Reshaping a nanobody against a barstar domain

A phenylalanine, set on a helix near two tyrosines, was the landmark of this site, which also held leucines, aspartates and a few basic residues. The target was a bacterial protein containing a barstar (barnase inhibitor) domain, and the binder was a nanobody. Nothing here was made or assayed, so every structure and every effect on binding is a prediction.

Target sequence: MNTNKKIIDINLLKLKTKQNFLNTLNQELNFPSYFGSNLDALDECMRDLSWIQEKEIILNFNNINKLKDRNSELYHLIHDASSFYKQYWEENNHEKIVTINF

Starting nanobody: QVQLQESGGGLVQAGGSLRLSCAASGNFASIYFAGWYRQAPGKEREFVAGIGGSMTRYADSVKGRFTISRDNAKNTVYLQMNSLKPEDTAVYYCAATDSDSAELYWGQGTQVTVSS

Structure prediction before any mutation:
């Protein structure tokens, strides 16, 4: 196929728990079956993404400011974790381009 | 119950150094994310430095001067602060996320005062 770009939009207002966040990324990014549904497993998967065929992945976290107002603890978890993944993909020379937007 | 305990704050002259420590205790499996935030009087709490996995993040205002590190065996996070400036004066808070529960915890804060 001709598509080299995968765009994923996540509505953060639908997330109520940290487990919702983990499950949502697992489903949207098709994590491997070894995914243990914890933050260490999330880190390993988010720094890999080699099983995704597209060369460019755009991950949009929509409504981050509204989440911050409603649930600051979940906001810090999601924002802090994703900021490390954003920096990881921006700093290194990777074959795959991964863009994380807030 | 999980507690984060900061230590190492104090009064220091401009150009000096301090090392902050943040130890996690209780039913805390291991640190996943950890970071330091600071809040000066009349200002919002702002991000200073963070560590997650093998990566570190720094606010632009502290890059090259501060270094975050951790000792996973001790569930402890450190902030080495060098070349301190008066504008670094603030209460410094550590925050950490437990790897298993994904719960976010905050410390009580430690005062850092940098005099000219």
């Amino acid at each position: 196929m001709n598509t080299n770009k995968k765009i994923i939009d996540i509505n953060l207002l639908k997330l109520k728990t940290k487990q919702n966040f983990l499950n949502t990324l697992n489903q949207e990014l098709n994590f491997p079956s070894y995914f243990g549904s914890n933050l260490d497993a999330l880190d390993e998967c988010m720094r890999d993404l080699s099983w995704i065929q597209e060369k460019e992945i755009i991950l949009n976290f929509n409504n981050i400011n509204k989440l911050k107002d409603r649930n600051s603890e979940l906001y810090h978890l999601i924002h802090d974790a994703s900021s490390f993944y954003k920096q990881y993909w921006e700093e290194n020379n990777h074959e795959k381009i991964v863009t994380i937007n807030f | 119950q999980v507690q984060l305990q900061e230590s190492g704050g104090g009064l220091v002259q401009a150009g000096g150094s301090l090392r902050l420590s943040c130890a996690a205790s209780g039913n805390f499996a291991s640190i996943y994310f950890a970071g330091w935030y600071r809040q000066a009087p009349g200002k919002e709490r702002e991000f200073v430095a963070g560590i997650g996995g093998s990566m570190t993040r720094y606010a632009d205002s502290v890059k090259g001067r501060f270094t975050i590190s951790r000792d996973n065996a001790k569930n402890t996070v450190y902030l080495q602060m060098n070349s301190l400036k008066p504008e670094d004066t603030a209460v410094y808070y550590c925050a950490a996320t437990d790897s298993d529960s994904a719960e976010l915890y905050w410390g009580q804060g430690t005062q850092v005062t940098v005099s000219s």

Residues are numbered sequentially along each chain, not by an antibody scheme. Each round made replacements in the incumbent, the best design up to that point. The first incumbent was the starting nanobody, which could not be placed reliably on the target.

Round 1. S101R, in CDR3, left the predicted binding about the same. The nanobody had no dependable position with either serine or arginine, so there were no contacts to compare. The starting design stayed.

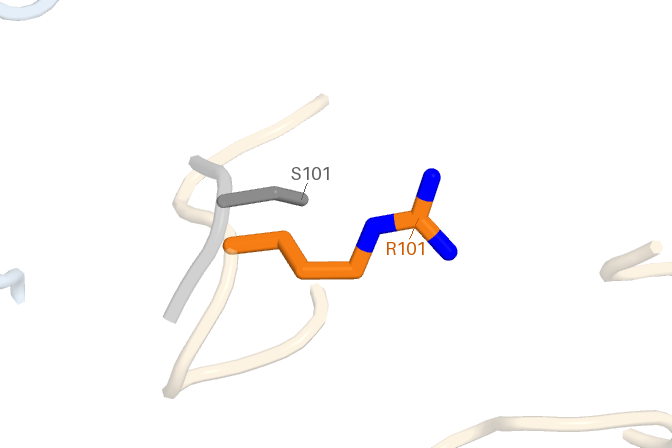
S101R, with no target residue near enough to draw; in the close-ups, old side chains are gray, new ones orange and target residues blue. In every panel, a dashed line is a polar contact in that particular model; the text goes by what most predictions agree on, which may be fewer bonds.

Round 2. G50V and I51V in CDR2, with S99A in CDR3, were expected to hurt. The placement remained uncertain, leaving no way to trace the loss to any one replacement, and the set was dropped.

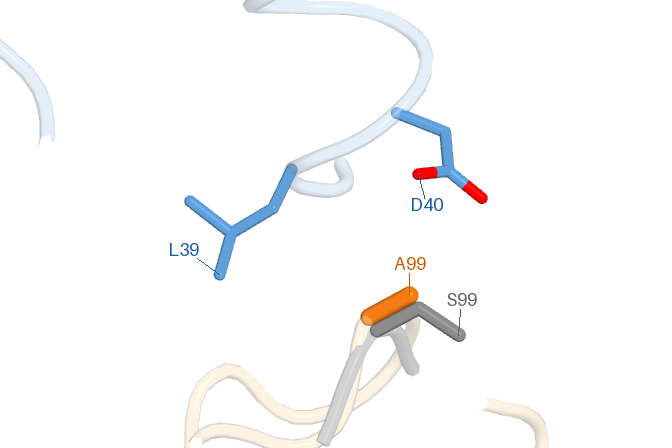
S99A beside target L39 and D40.

Round 3. With S30Y and Y32S in CDR1 and A102V in CDR3, the nanobody was less likely to bind, by the model. Shifting the tyrosine along CDR1 while enlarging residue 102 gave no settled complex to interpret. None was kept.

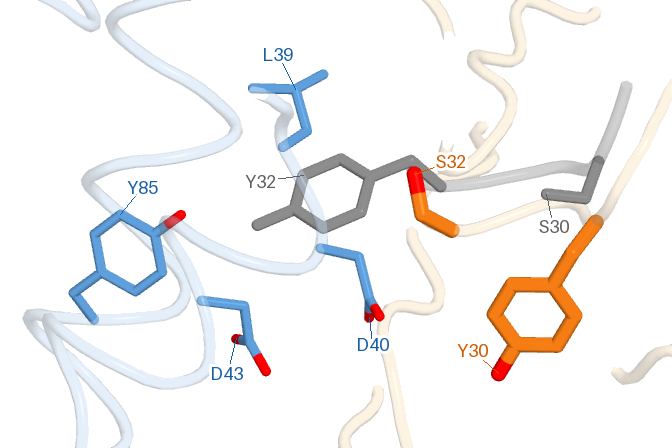
Y32S and S30Y with target L39, D40, D43 and Y85.

Round 4. Y32Q alone was also expected to hurt. A neutral amide in place of the CDR1 ring did not fix the nanobody's position, and the tyrosine stayed.

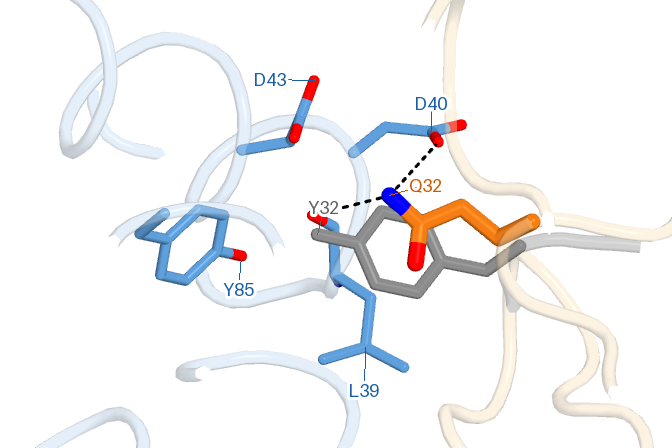
Y32Q near target L39, D40, D43 and Y85.

Round 5. S99T and S101I made the modelled interface deteriorate. Both put branched side chains into CDR3, but without a trustworthy arrangement of the chains the cause was unclear. The incumbent stood.

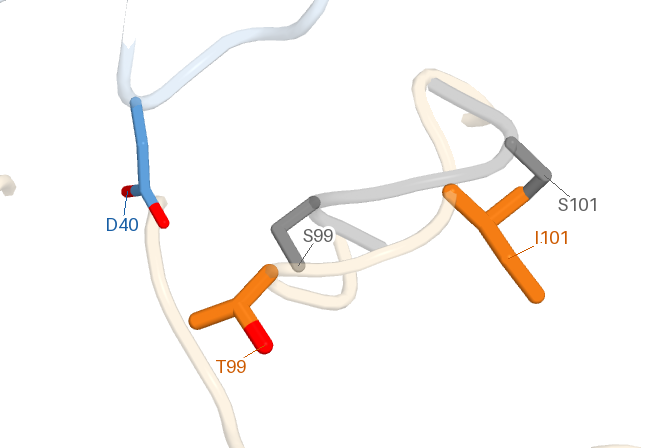
S99T and S101I with target D40.

Round 6. F33A in CDR1, paired with S101T in CDR3, left the design less likely to bind, by the model. Removing an aromatic ring costs nonpolar surface, though no reliable contacts were available to show that this was the reason. Both were discarded.

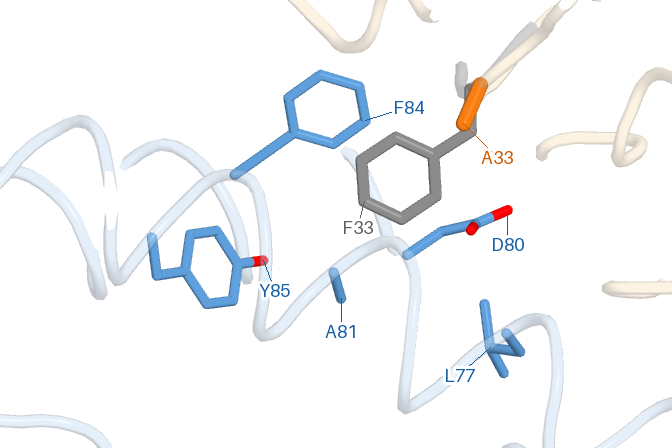
F33A with target L77, D80, A81, F84 and Y85.

Round 7. Y32R improved the modelled interface and became the incumbent. The nanobody now took a definite position, with its R32 lying against target L39, D40 and D43 and forming salt bridges to both aspartates. Since glutamine had not helped here, the likely advantage was a positive charge on a side chain long enough to reach this acidic patch.

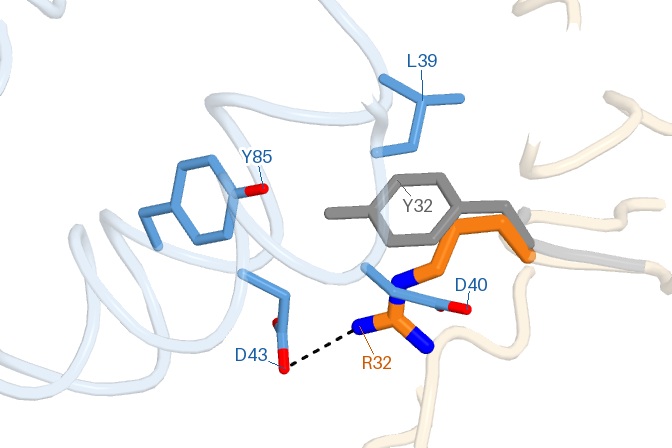
Y32R among target L39, D40, D43 and Y85.

Round 8. G53R in CDR2 and S99E in CDR3 were together expected to hurt badly. Binder G53 had made no lasting contact, but S99 had hydrogen-bonded to the backbone of target L39 and to D40, including its backbone. The variant lost its defined position. A glutamate beside D40 may have disturbed those bonds, although the effects of the two replacements could not be separated. The incumbent was retained.

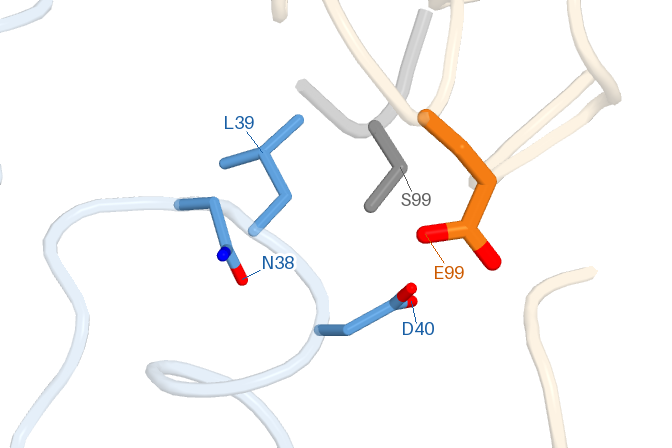
S99E near target N38, L39 and D40, with the variant laid onto the earlier design's pose.

Round 9. Under S101W and E103Y, both in CDR3, the modelled interface deteriorated. Binder S101 had only grazed target K18, whereas E103 had rested against that lysine in a salt bridge. The variant could not be placed with confidence, perhaps through the lost charge pair, perhaps through the added bulk, and was set aside.

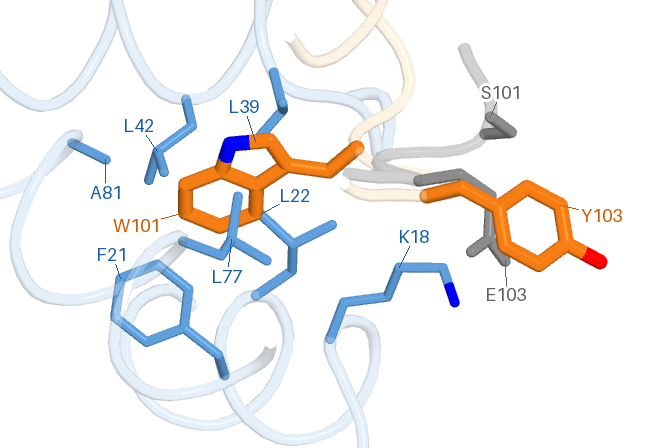
S101W and E103Y superposed on the earlier design's pose, with target residues including K18, F21, L39 and L77.

Round 10. M55R, in CDR2, made the nanobody much less likely to bind, by the model. Its methionine had nestled against target F84, Q87 and Y88, and with arginine no clear complex emerged. A flexible nonpolar side chain probably suited those aromatic rings better than a charged group that is costly to strip of water. Methionine stayed.

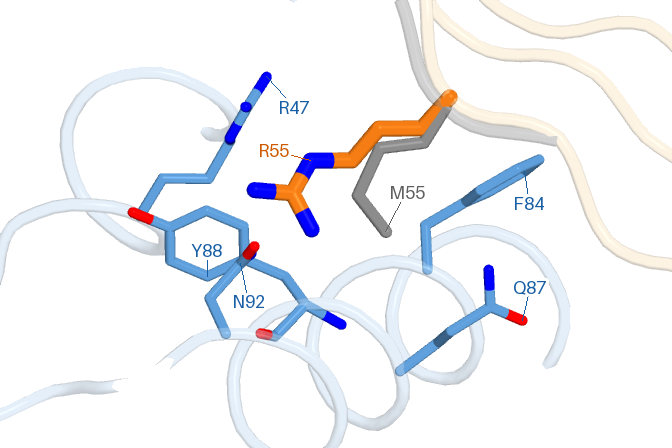
M55R overlaid on the earlier design's pose, with target R47, F84, Q87, Y88 and N92.

Round 11. G52L and G53R, neighbours in CDR2, were expected to help, and both were carried forward. Binder G52 had scarcely reached target F84, but leucine covered both A81 and F84, while R53 gained a salt bridge to D40. Elsewhere, binder M55 met target R47 and binder R57 met Q87. In exchange, R32 gave up its bridge to D40 and its close packing with D43, though it still paired with that charge, and binder F33 left target A81. CDR2 thus appeared to take over part of CDR1's work, with neither replacement separately creditable.

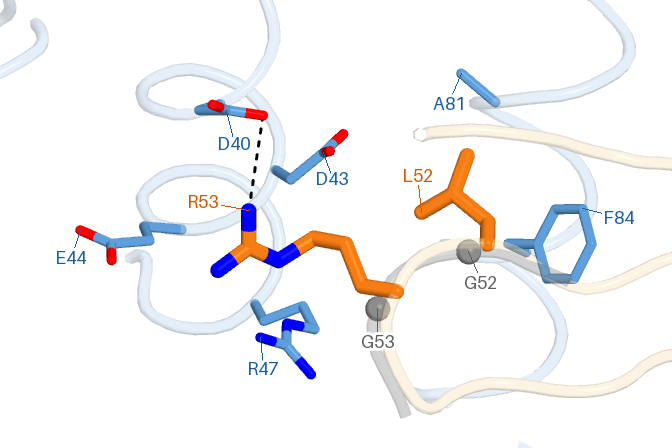
G52L and G53R with target D40, D43, E44, R47, A81 and F84.

Round 12. M55R, tried on the new incumbent, was expected to hurt severely. The methionine had now been lying against target R47 and F84, and replacing it again left the placement unresolved. Repulsion from R47 plausibly added to the cost of putting a charge on the aromatic surface. It was not adopted.

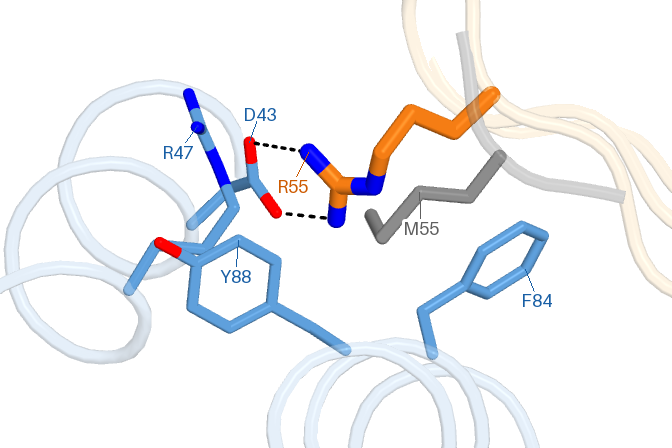
M55R with target D43, R47, F84 and Y88.

Round 13. With S99E alone, the modelled interface improved, giving a new incumbent. The serine by now only brushed target D40, and the glutamate only brushed L39, so direct contacts did not explain the gain. The neighbouring binder D100, however, acquired a salt bridge to target K18, contact with N38 and a hydrogen bond to the L39 backbone, suggesting that the loop had shifted. Both replacements from round 8 were now in place, this time alongside L52 in CDR2, so that earlier loss seems to have depended on context.

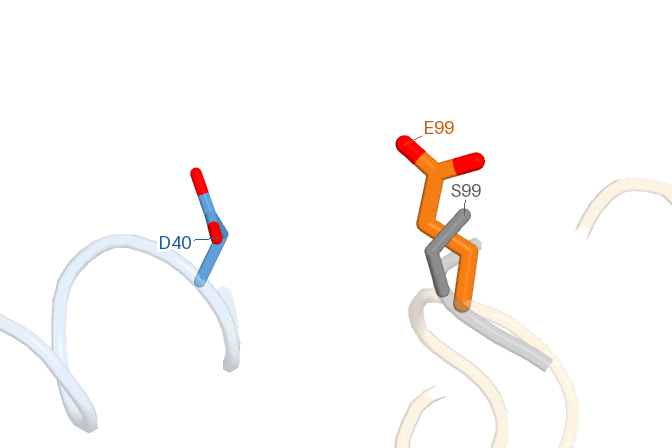
S99E beside target D40.

Round 14. L104F, in CDR3, left the nanobody less likely to bind, by the model. Leucine had lain against target H76 and shared a backbone-mediated hydrogen bond with E73; phenylalanine kept only the H76 contact. Binder D100 also lost its new links to K18, N38 and L39, and binder E99 came close to the like-charged target D40. The larger ring may have displaced the loop, and leucine was retained.

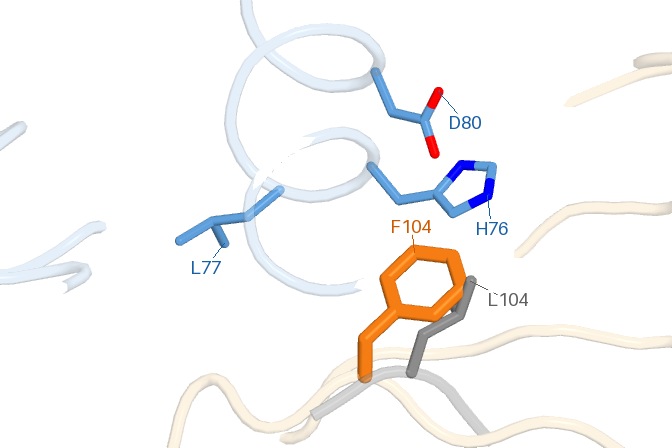
L104F with target H76, L77 and D80.

Round 15. M55R, on this incumbent, made the modelled interface deteriorate sharply. The methionine's contacts with target R47 and F84 once more gave way to an uncertain placement, so it stayed. The same result in three backgrounds argued that this spot was inhospitable to arginine itself.

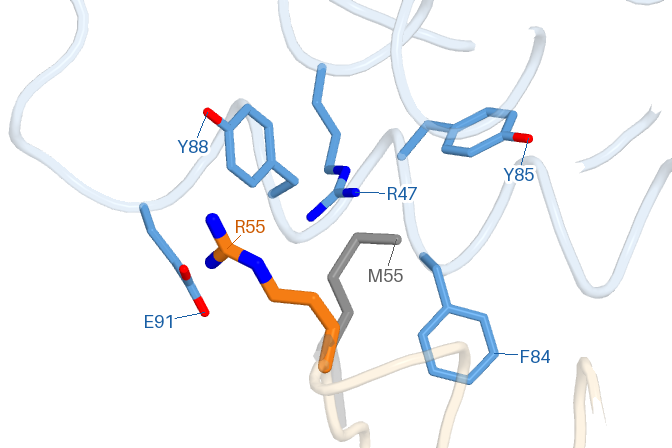
M55R set onto the earlier design's pose, with target R47, F84, Y85, Y88 and E91.

Round 16. R32W in CDR1, with T97V and A102E in CDR3, was expected to help, and all three were kept. Tryptophan surrendered the salt bridge to target D43 but held L39, reached A81 and hydrogen-bonded to D40. The arginine may have become dispensable with binder R53 serving the aspartates. V97 settled against target L77, where threonine had made no steady contact. Binder A102 had only skimmed K18, E73 and L77, whereas E102 lay along K18, N38 and L39, bridging to the lysine and bonding to the L39 backbone. It largely took over from binder D100, which let go of K18 and N38. Framework E44 of the binder also gained a salt bridge to target K68, and L104 leaned on E73, although binder E99 moved close to the like-charged D40. The gain belonged to the set as a whole.

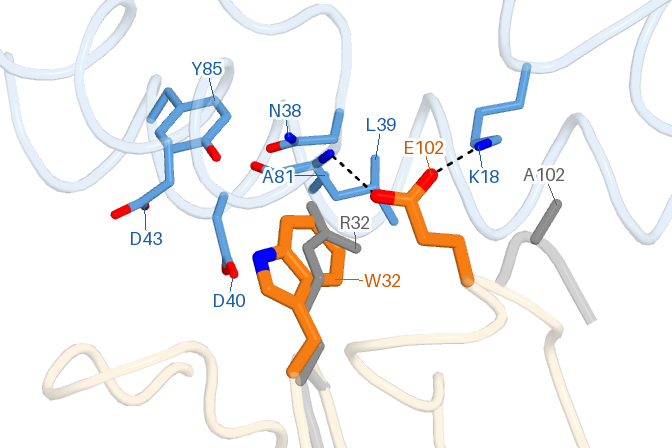
R32W and A102E with target residues including K18, N38, L39, D40, D43 and A81.

The design from round 16 was the best overall, carrying Y32W, G52L, G53R, T97V, S99E and A102E. It was far more likely to bind than the start, by the model, though its interface was predicted with only moderate confidence.

Final nanobody: QVQLQESGGGLVQAGGSLRLSCAASGNFASIWFAGWYRQAPGKEREFVAGILRSMTRYADSVKGRFTISRDNAKNTVYLQMNSLKPEDTAVYYCAAVDEDSEELYWGQGTQVTVSS

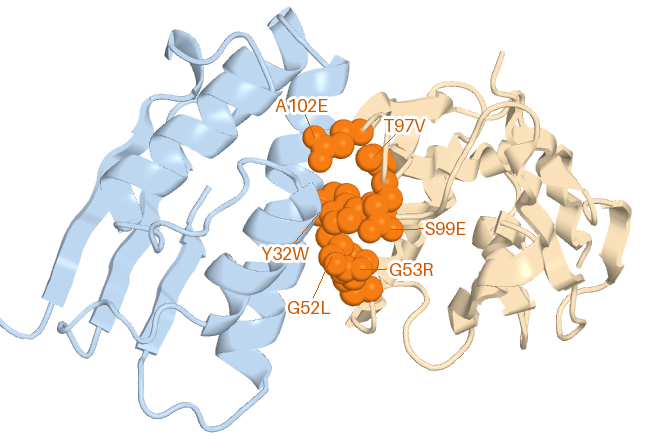
The whole final complex, with the target pale blue, the binder pale orange and side chains that differ from the start as orange spheres.

The predictions favored nonpolar cover around target F84, supplied by binder F33, L52 and M55, with the methionine extending to R47, Y85 and Y88. They favored a positive side chain at the D40 and D43 patch, first from position 32 and finally from 53, and a CDR3 carboxylate at K18, finally from 102. W32 against target L39 and A81, V97 against L77, and L104 with framework Y37 and W106 around H76 rounded out the surface, though several of these were never varied alone. The replacements to avoid were arginine at 55 above all, phenylalanine at 104 and, in the starting background, glutamine at 32. Binder E99 and E103 remained near the like charges of target D40 and E73, so further acid there would call for caution.